# Nanobody mutations against a MerR family regulator

The target is a MerR family transcriptional regulator from Paracoccaceae.

Target sequence: MTEYFTESQTIAAVIGLSKARLAAFLNADLITSTPSVQGATFRPVDLSRLALLCDLADNFDLDGDALGVVIGLIDQLHTARFHLFAMAEAIEAEPPDLRQRVGARFVGILAV

Starting nanobody, numbered sequentially along the chain: EVQLVESGGGLVQAGGSLRLSCVASGIRLEFYVTAWYRQPPGNERDWVATIDDYTTVYADSVKGRFTVSRDNAKNTLYLQMNSLEPEDTATYYCWDDYFDIWGQGTLVTVSS

Structure prediction before any mutation:
């Protein structure tokens, strides 16, 4: 069961996050909230993303456009790594002869 | 099959320390947002801490006392609990965001 956090709980949990900074991230579409009758709410995964956004903004003095580029690249990297994992799992479910043929082709592609 | 198995719980005196482990099988923790939750006796499950590749985030009640970490080589999530208080008494669960999977829990009892 995923727990949702209020805006105030989120600001308290994330080092470097303020109400103004959270509003800026939301306005820049760097984070998505879950609407509720008491305002925006956030999941545990959102807390992690907000912490990353704060770290990047503070350590590299990034503005909204640059921060958006960096976070987008991180998202693409995560997706690529996850898809590679999923492909490896799918291949491991196949018979050994198919796994070996796929592996040989993969190595051959990388050598080019 | 995906499994999360917590261990390391037990009886400890107030002010003491305890280290919990959560060993995963069937998934690689390094690709997912993972977390610790706890359920005090007679109460609802409360969020404790969240970790991914980039950040860690803690509930206010445990900041400065608890440290979450991950050992990707051992596929294990850890919770180091220091300066334990009787209100930390709970069953502690590890959780994976992507599959929405919980472990069976490990009981921590903090006595005065």
């Amino acid at each position: 069961m995923t727990e949702y956090f209020t805006e105030s709980q989120t600001i308290a949990a994330v080092i470097g996050l303020s109400k103004a900074r959270l509003a800026a991230f939301l306005n820049a579409d760097l984070i998505t909230s879950t609407p509720s009758v008491q305002g925006a709410t956030f999941r545990p995964v959102d807390l992690s993303r907000l912490a990353l956004l704060c770290d990047l903004a503070d350590n590299f003095d990034l503005d909204g456009d640059a921060l958006g580029v960096v976070i987008g690249l991180i998202d693409q990297l995560h997706t690529a790594r996850f898809h590679l994992f999923a492909m490896a799992e799918a291949i491991e479910a196949e018979p050994p002869d198919l796994r070996q043929r796929v592996g040989a082709r993969f190595v051959g592609i990388l050598a080019v | 099959e995906v499994q999360l198995v917590e261990s390391g719980g037990g009886l400890v005196q107030a002010g003491g320390s305890l280290r919990l482990s959560c060993v995963a099988s069937g998934i690689r923790l390094e690709f997912y947002v993972t977390a610790w939750y706890r359920q005090p006796p007679g109460n609802e499950r409360d969020w404790v801490a969240t970790i991914d590749d980039y950040t860690t985030v803690y509930a206010d009640s445990v900041k400065g006392r608890f440290t979450v970490s991950r050992d990707n080589a051992k596929n294990t999530l850890y919770l180091q609990m220091n300066s334990l208080e009787p209100e930390d008494t709970a069953t502690y669960y590890c959780w994976d965001d992507y599959f929405d999977i919980w472990g069976q829990g490990t009981l921590v009892t903090v006595s005065s």

All structures and effects described here are computed rather than measured, and real binding may differ.

## CDR2 and CDR3

The starting design is the current lead, and its placement on the target is too uncertain to assign contacts. Does Asp53Ser, in the binder's CDR2, improve predicted binding?

Result: No, predicted binding declines. Serine removes a negative charge, but this mutant's placement is also uncertain, so contacts cannot explain the loss.

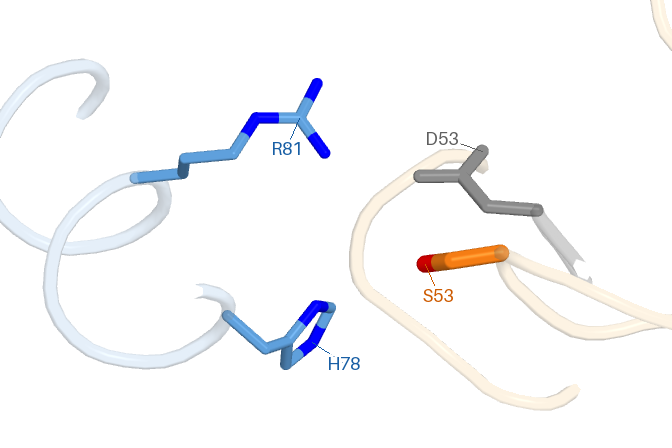
Asp53Ser, with the old side chain in gray, the new one in orange, and target His78 and Arg81 in blue. The close-ups each come from a single predicted structure, whose polar contacts are dashed; the description keeps to bonds found in a majority of the models.

Binder Tyr54, next along CDR2, also has no reliable contacts. Does removing its hydroxyl with Tyr54Phe weaken modelled binding?

Result: Yes, it does. The model still cannot settle on a binding position, leaving the cause unclear.

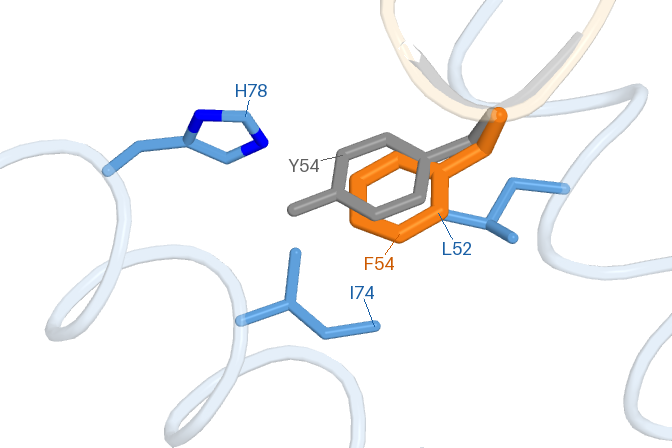
Tyr54Phe beside target Leu52, Ile74 and His78.

In CDR3, Tyr98Leu swaps an aromatic residue of unknown contacts for an aliphatic one. Is the mutant expected to give the target a stronger partner?

Result: No, a weaker one is predicted, again with no dependable structure to show why.

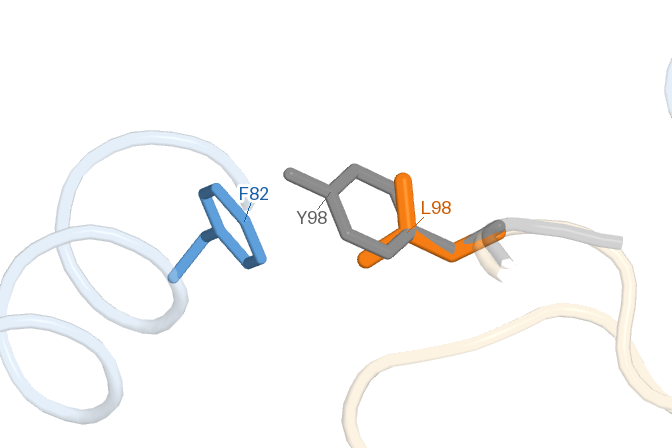
Tyr98Leu near target Phe82.

Thr50Leu replaces a small polar CDR2 residue, likewise without assignable contacts, with a larger hydrophobic one. Does it tend to improve or spoil predicted binding?

Result: It tends to improve it, and this mutant becomes the current lead. The binder now has a well-defined position, with Leu50 against target Pro44, Leu47 and Ser48. Leucine probably covers this largely nonpolar stretch of helix better than threonine can.

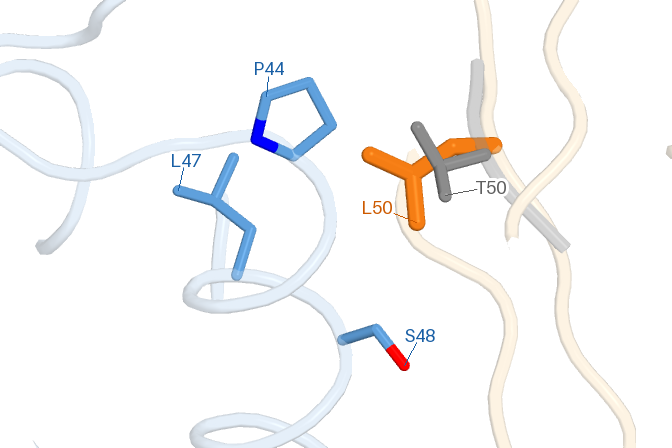
Thr50Leu with target Pro44, Leu47 and Ser48.

## Around the binding loops

Binder Arg28, in CDR1, makes no consistent contact with the target. Does the Arg28Ile mutant lose or gain predicted affinity?

Result: It loses a great deal, and its placement becomes uncertain. Direct contacts do not explain this, though an exposed loop position may suit a charged residue better than a hydrophobic one.

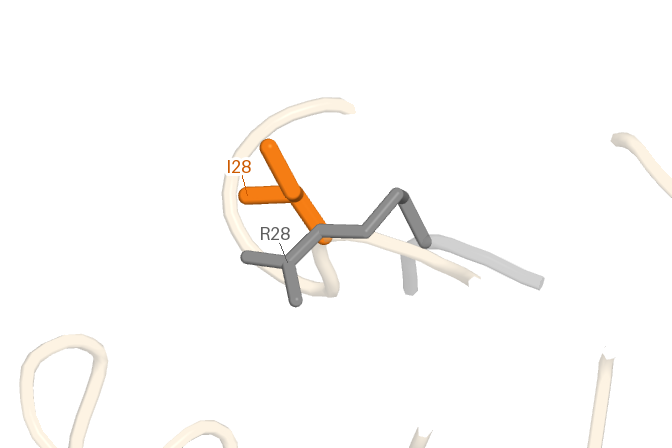
Arg28Ile, with no target residue close enough to draw.

Binder Asp100, in CDR3, hydrogen-bonds to the backbone of target Met1 and Thr2 and rests against Met1. Does Asp100Phe improve modelled binding over the current lead?

Result: No, modelled binding declines sharply, and no reliable complex emerges. The target's polar chain end may favor aspartate over a ring that cannot form those bonds.

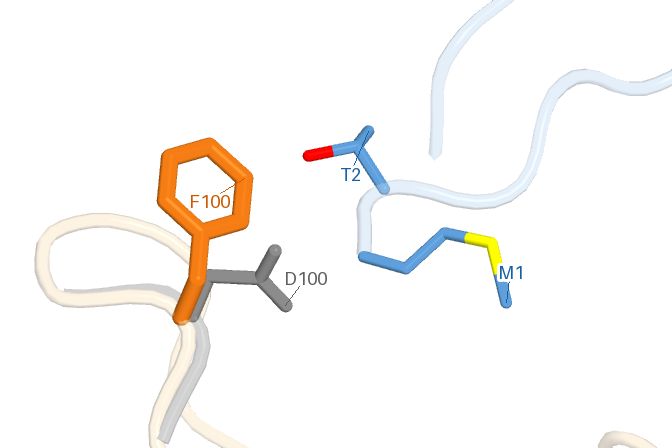
Asp100Phe laid onto the earlier design's pose, with target Met1 and Thr2.

Binder Val57, in CDR2, touches target Ala13. Does Val57Tyr weaken predicted binding?

Result: Yes, greatly, and the binder loses its defined position. Tyrosine is probably too bulky for the space valine occupies.

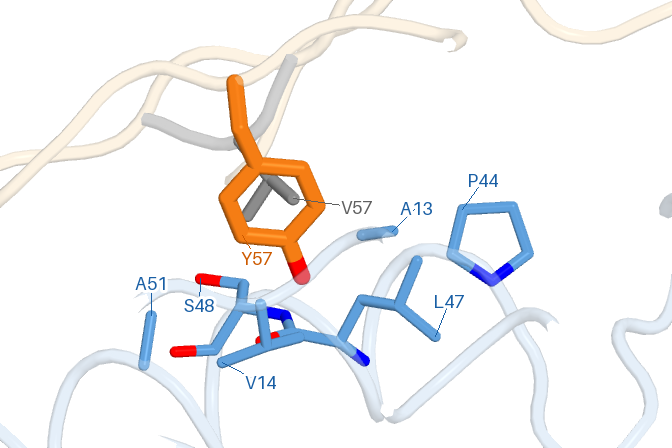
Val57Tyr among target Ala13, Val14, Pro44, Leu47, Ser48 and Ala51.

Binder Tyr32, in CDR1, only grazes target Phe82. Is Tyr32His expected to make a stronger partner than the current lead?

Result: No, a far weaker one is predicted, with no settled placement. So slight a contact hardly explains the loss; tyrosine may instead support the shape of its own loop.

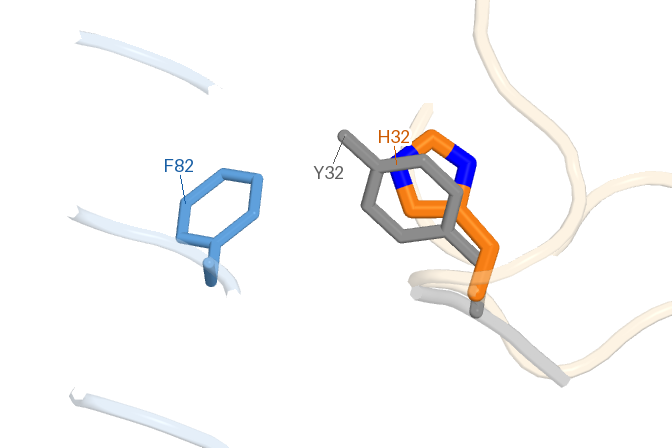
Tyr32His near target Phe82.

## CDR2 at the target's Ser48 helix

Binder Thr55 hydrogen-bonds to the backbone and side chain of target Ser48 and lies against Ala51 and Leu52. Does Thr55Leu tend to improve or spoil computed binding?

Result: It tends to spoil it badly, leaving the complex uncertain. The larger side chain may not fit so close to the helix.

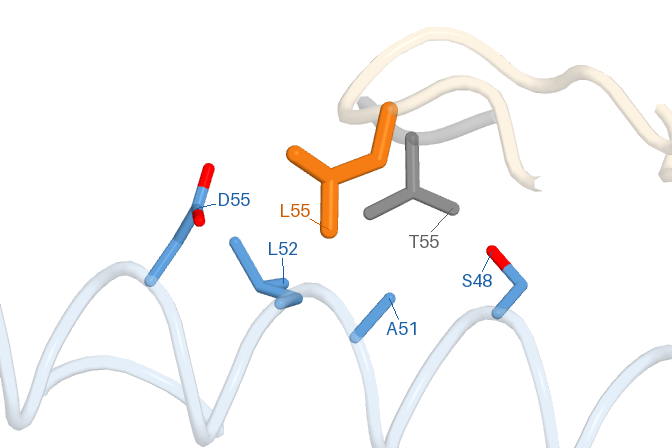
Thr55Leu facing target Ser48, Ala51, Leu52 and Asp55.

Thr55Pro replaces the same hydrogen-bonding threonine with a rigid ring. Does this mutant lose or gain predicted affinity?

Result: It loses heavily, and no trustworthy contacts remain. Proline restricts the backbone and lacks an amide hydrogen, so it may distort the CDR2 turn.

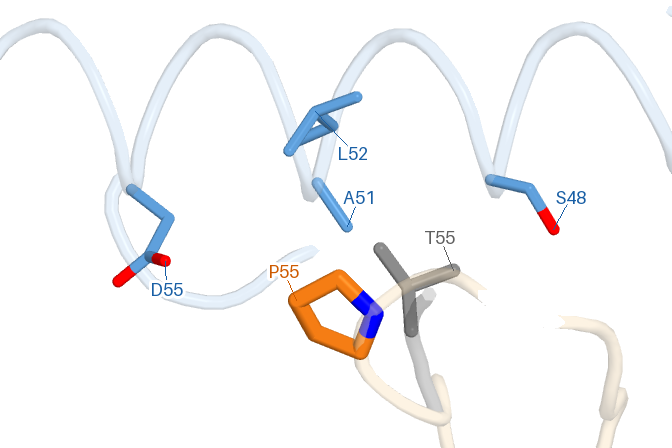
Thr55Pro facing target Ser48, Ala51, Leu52 and Asp55.

Thr55Ala trims that side chain to a methyl group, removing the hydroxyl beside target Ser48. Does it improve predicted binding?

Result: Yes, predicted binding improves greatly, and Thr55Ala joins Thr50Leu in the current lead. Ala55 simply rests against target Ser48, while binder Val33 gains contact with target Pro44, and binder Val57 with target Leu47. A small residue with an ordinary backbone seems to let the binder seat more closely, outweighing the lost hydrogen bonds.

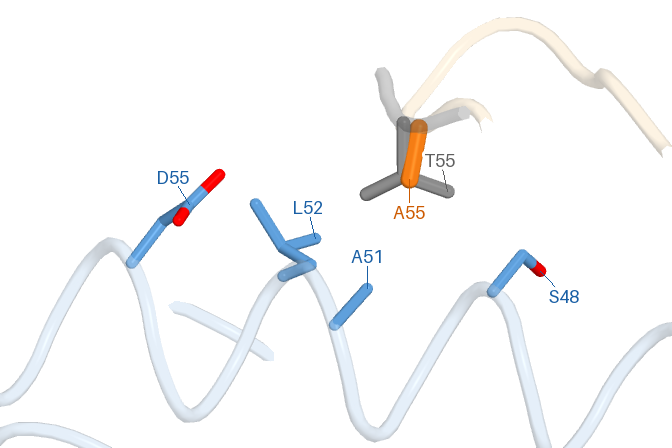
Thr55Ala facing target Ser48, Ala51, Leu52 and Asp55.

## The target's His78 helix and N-terminus

Binder Phe31, in CDR1, nestles against target His78, Arg81, Phe82 and Phe85. Does Phe31Leu weaken modelled binding?

Result: Yes, it does. Leu31 keeps the other contacts but misses target His78, suggesting that a broad ring covers this aromatic patch better.

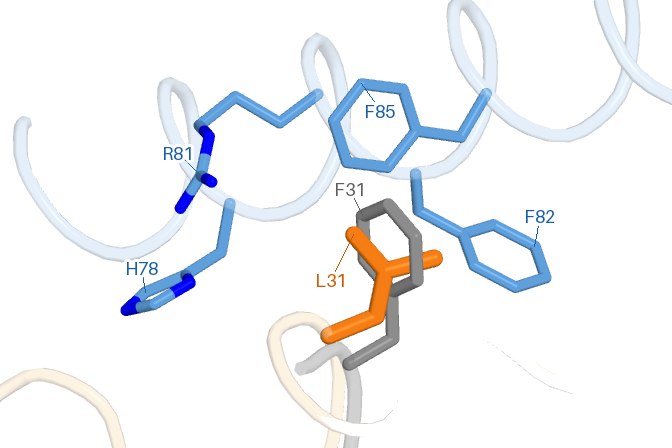
Phe31Leu with target His78, Arg81, Phe82 and Phe85.

In the current lead, binder Asp100 touches only target Met1. Is Asp100Met expected to give the target a stronger partner?

Result: No, a weaker one is predicted. Met100 touches target Thr2 instead. As with phenylalanine, a hydrophobic side chain may be a poor substitute for a charge at this edge of the interface.

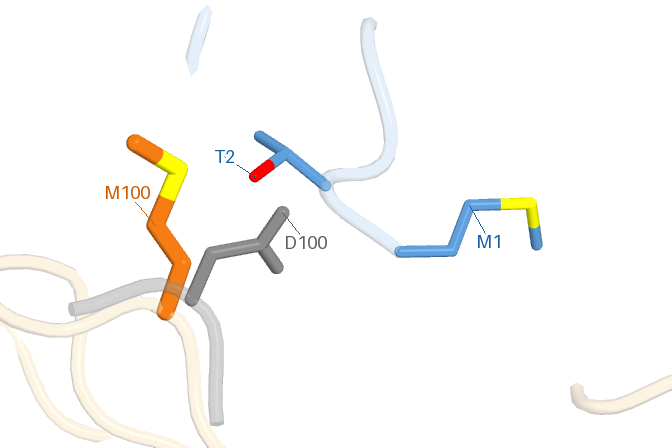
Asp100Met beside target Met1 and Thr2.

Binder Tyr54 now lies against target Leu52 and Ile74. Does Tyr54Ile tend to improve or spoil predicted binding?

Result: It tends to spoil it severely. Ile54 touches target Ser48, Leu52 and His78 but misses Ile74. Binder Asp53 gains packing and a hydrogen bond with target His78, while binder Asp100 leaves target Met1. Tyrosine's reach probably matters, and the earlier loss with phenylalanine suggests its hydroxyl does too.

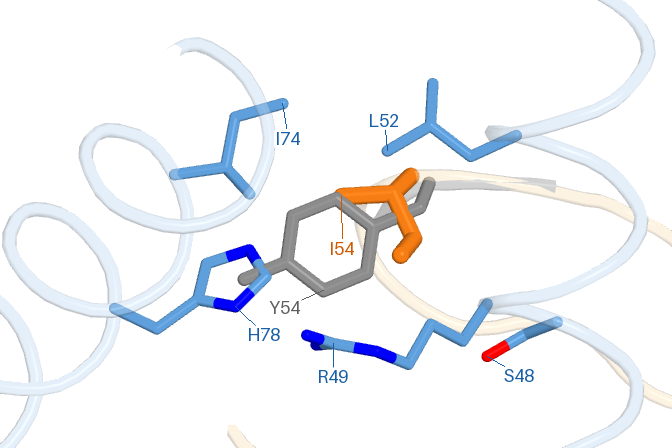
Tyr54Ile among target Ser48, Arg49, Leu52, Ile74 and His78.

## The target helix from Pro44 to Leu52

Binder Val33, in CDR1, sits against target Pro44 and Val45. Does the Val33Leu mutant lose or gain predicted affinity?

Result: It gains predicted affinity and becomes the current lead. Leu33 keeps the same partners. Elsewhere, binder Asp53 gains a hydrogen bond to target His78, and binder Tyr54 now touches target Ser48 and hydrogen-bonds to target Asp75. The longer side chain may fill the nonpolar patch better and subtly reposition CDR2.

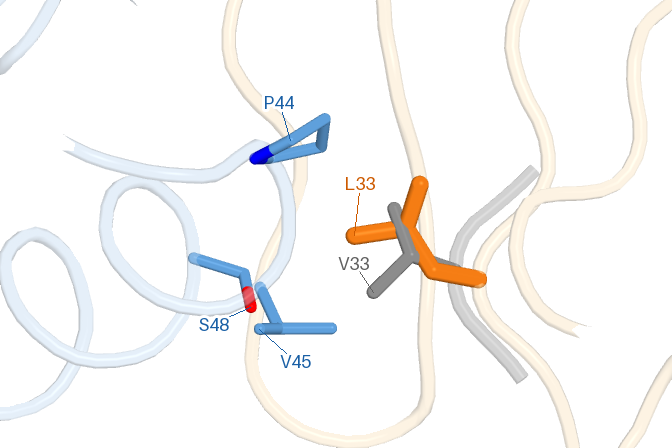
Val33Leu with target Pro44, Val45 and Ser48.

Binder Ala55 rests against target Ser48. With Leu33 in place, does restoring threonine through Ala55Thr improve predicted binding?

Result: No, predicted binding declines. Thr55 hydrogen-bonds to target Ser48 and touches Ala51 and Leu52, and the backbone of binder Phe31 hydrogen-bonds to target His78. However, the contacts that binder Asp53 and Tyr54 just gained disappear, and binder Asp46 approaches the like charge of target Glu3. Threonine's extra bulk apparently shifts the wider interface unfavorably.

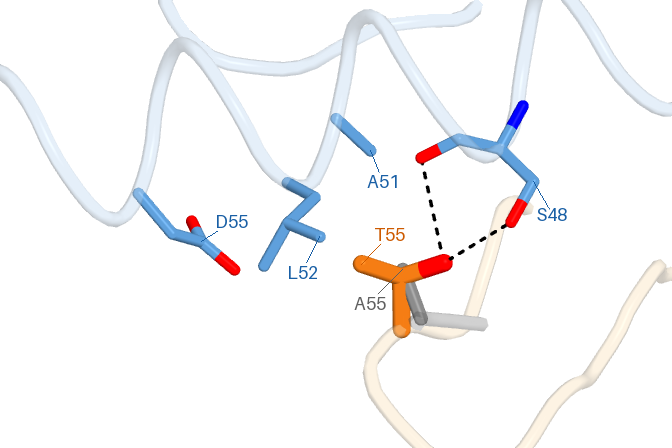
Ala55Thr facing target Ser48, Ala51, Leu52 and Asp55.

## The whole interface

The best design carries Val33Leu, Thr50Leu and Thr55Ala. It has a confidently modelled interface and is predicted to bind far better than the starting nanobody.

Final sequence: EVQLVESGGGLVQAGGSLRLSCVASGIRLEFYLTAWYRQPPGNERDWVALIDDYATVYADSVKGRFTVSRDNAKNTLYLQMNSLEPEDTATYYCWDDYFDIWGQGTLVTVSS

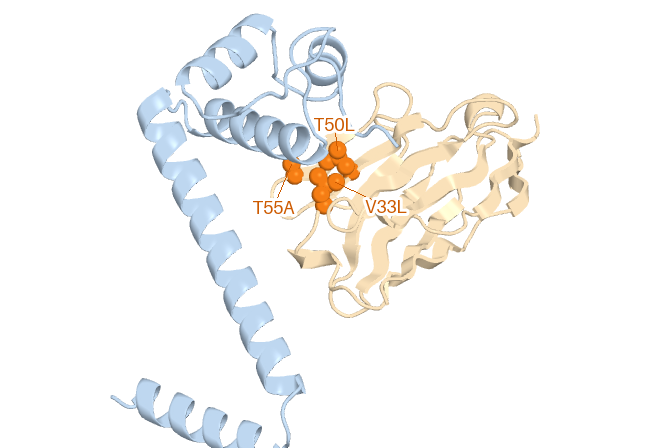
The final complex, with the target pale blue, the binder pale orange and the mutated side chains as orange spheres.

The predictions favor leucines at binder positions 33 and 50, covering the helix around target Pro44 alongside binder Trp95. Position 55 does best with alanine, and position 57 with compact valine. Binder Asp52 hydrogen-bonds to target Ser48, while framework Trp47 and Lys63 meet the region around target Ala13.

On the target's His78 helix, the predictions favor aromatic binder residues: Phe31 against target Arg81, Phe82 and Phe85, and Tyr54 reaching target Ile71, Ile74 and Asp75. Acidic binder residues Glu30 and Asp53 complement them with salt bridges to target Arg81.

The predictions disfavor bulk at binder positions 55 and 57, proline at 55, and hydrophobic replacements for Arg28 or Asp100. They also favor keeping Tyr32 and Tyr98, although contacts do not show why. Near target Ser48, close fit appears to matter more than an extra hydrogen bond.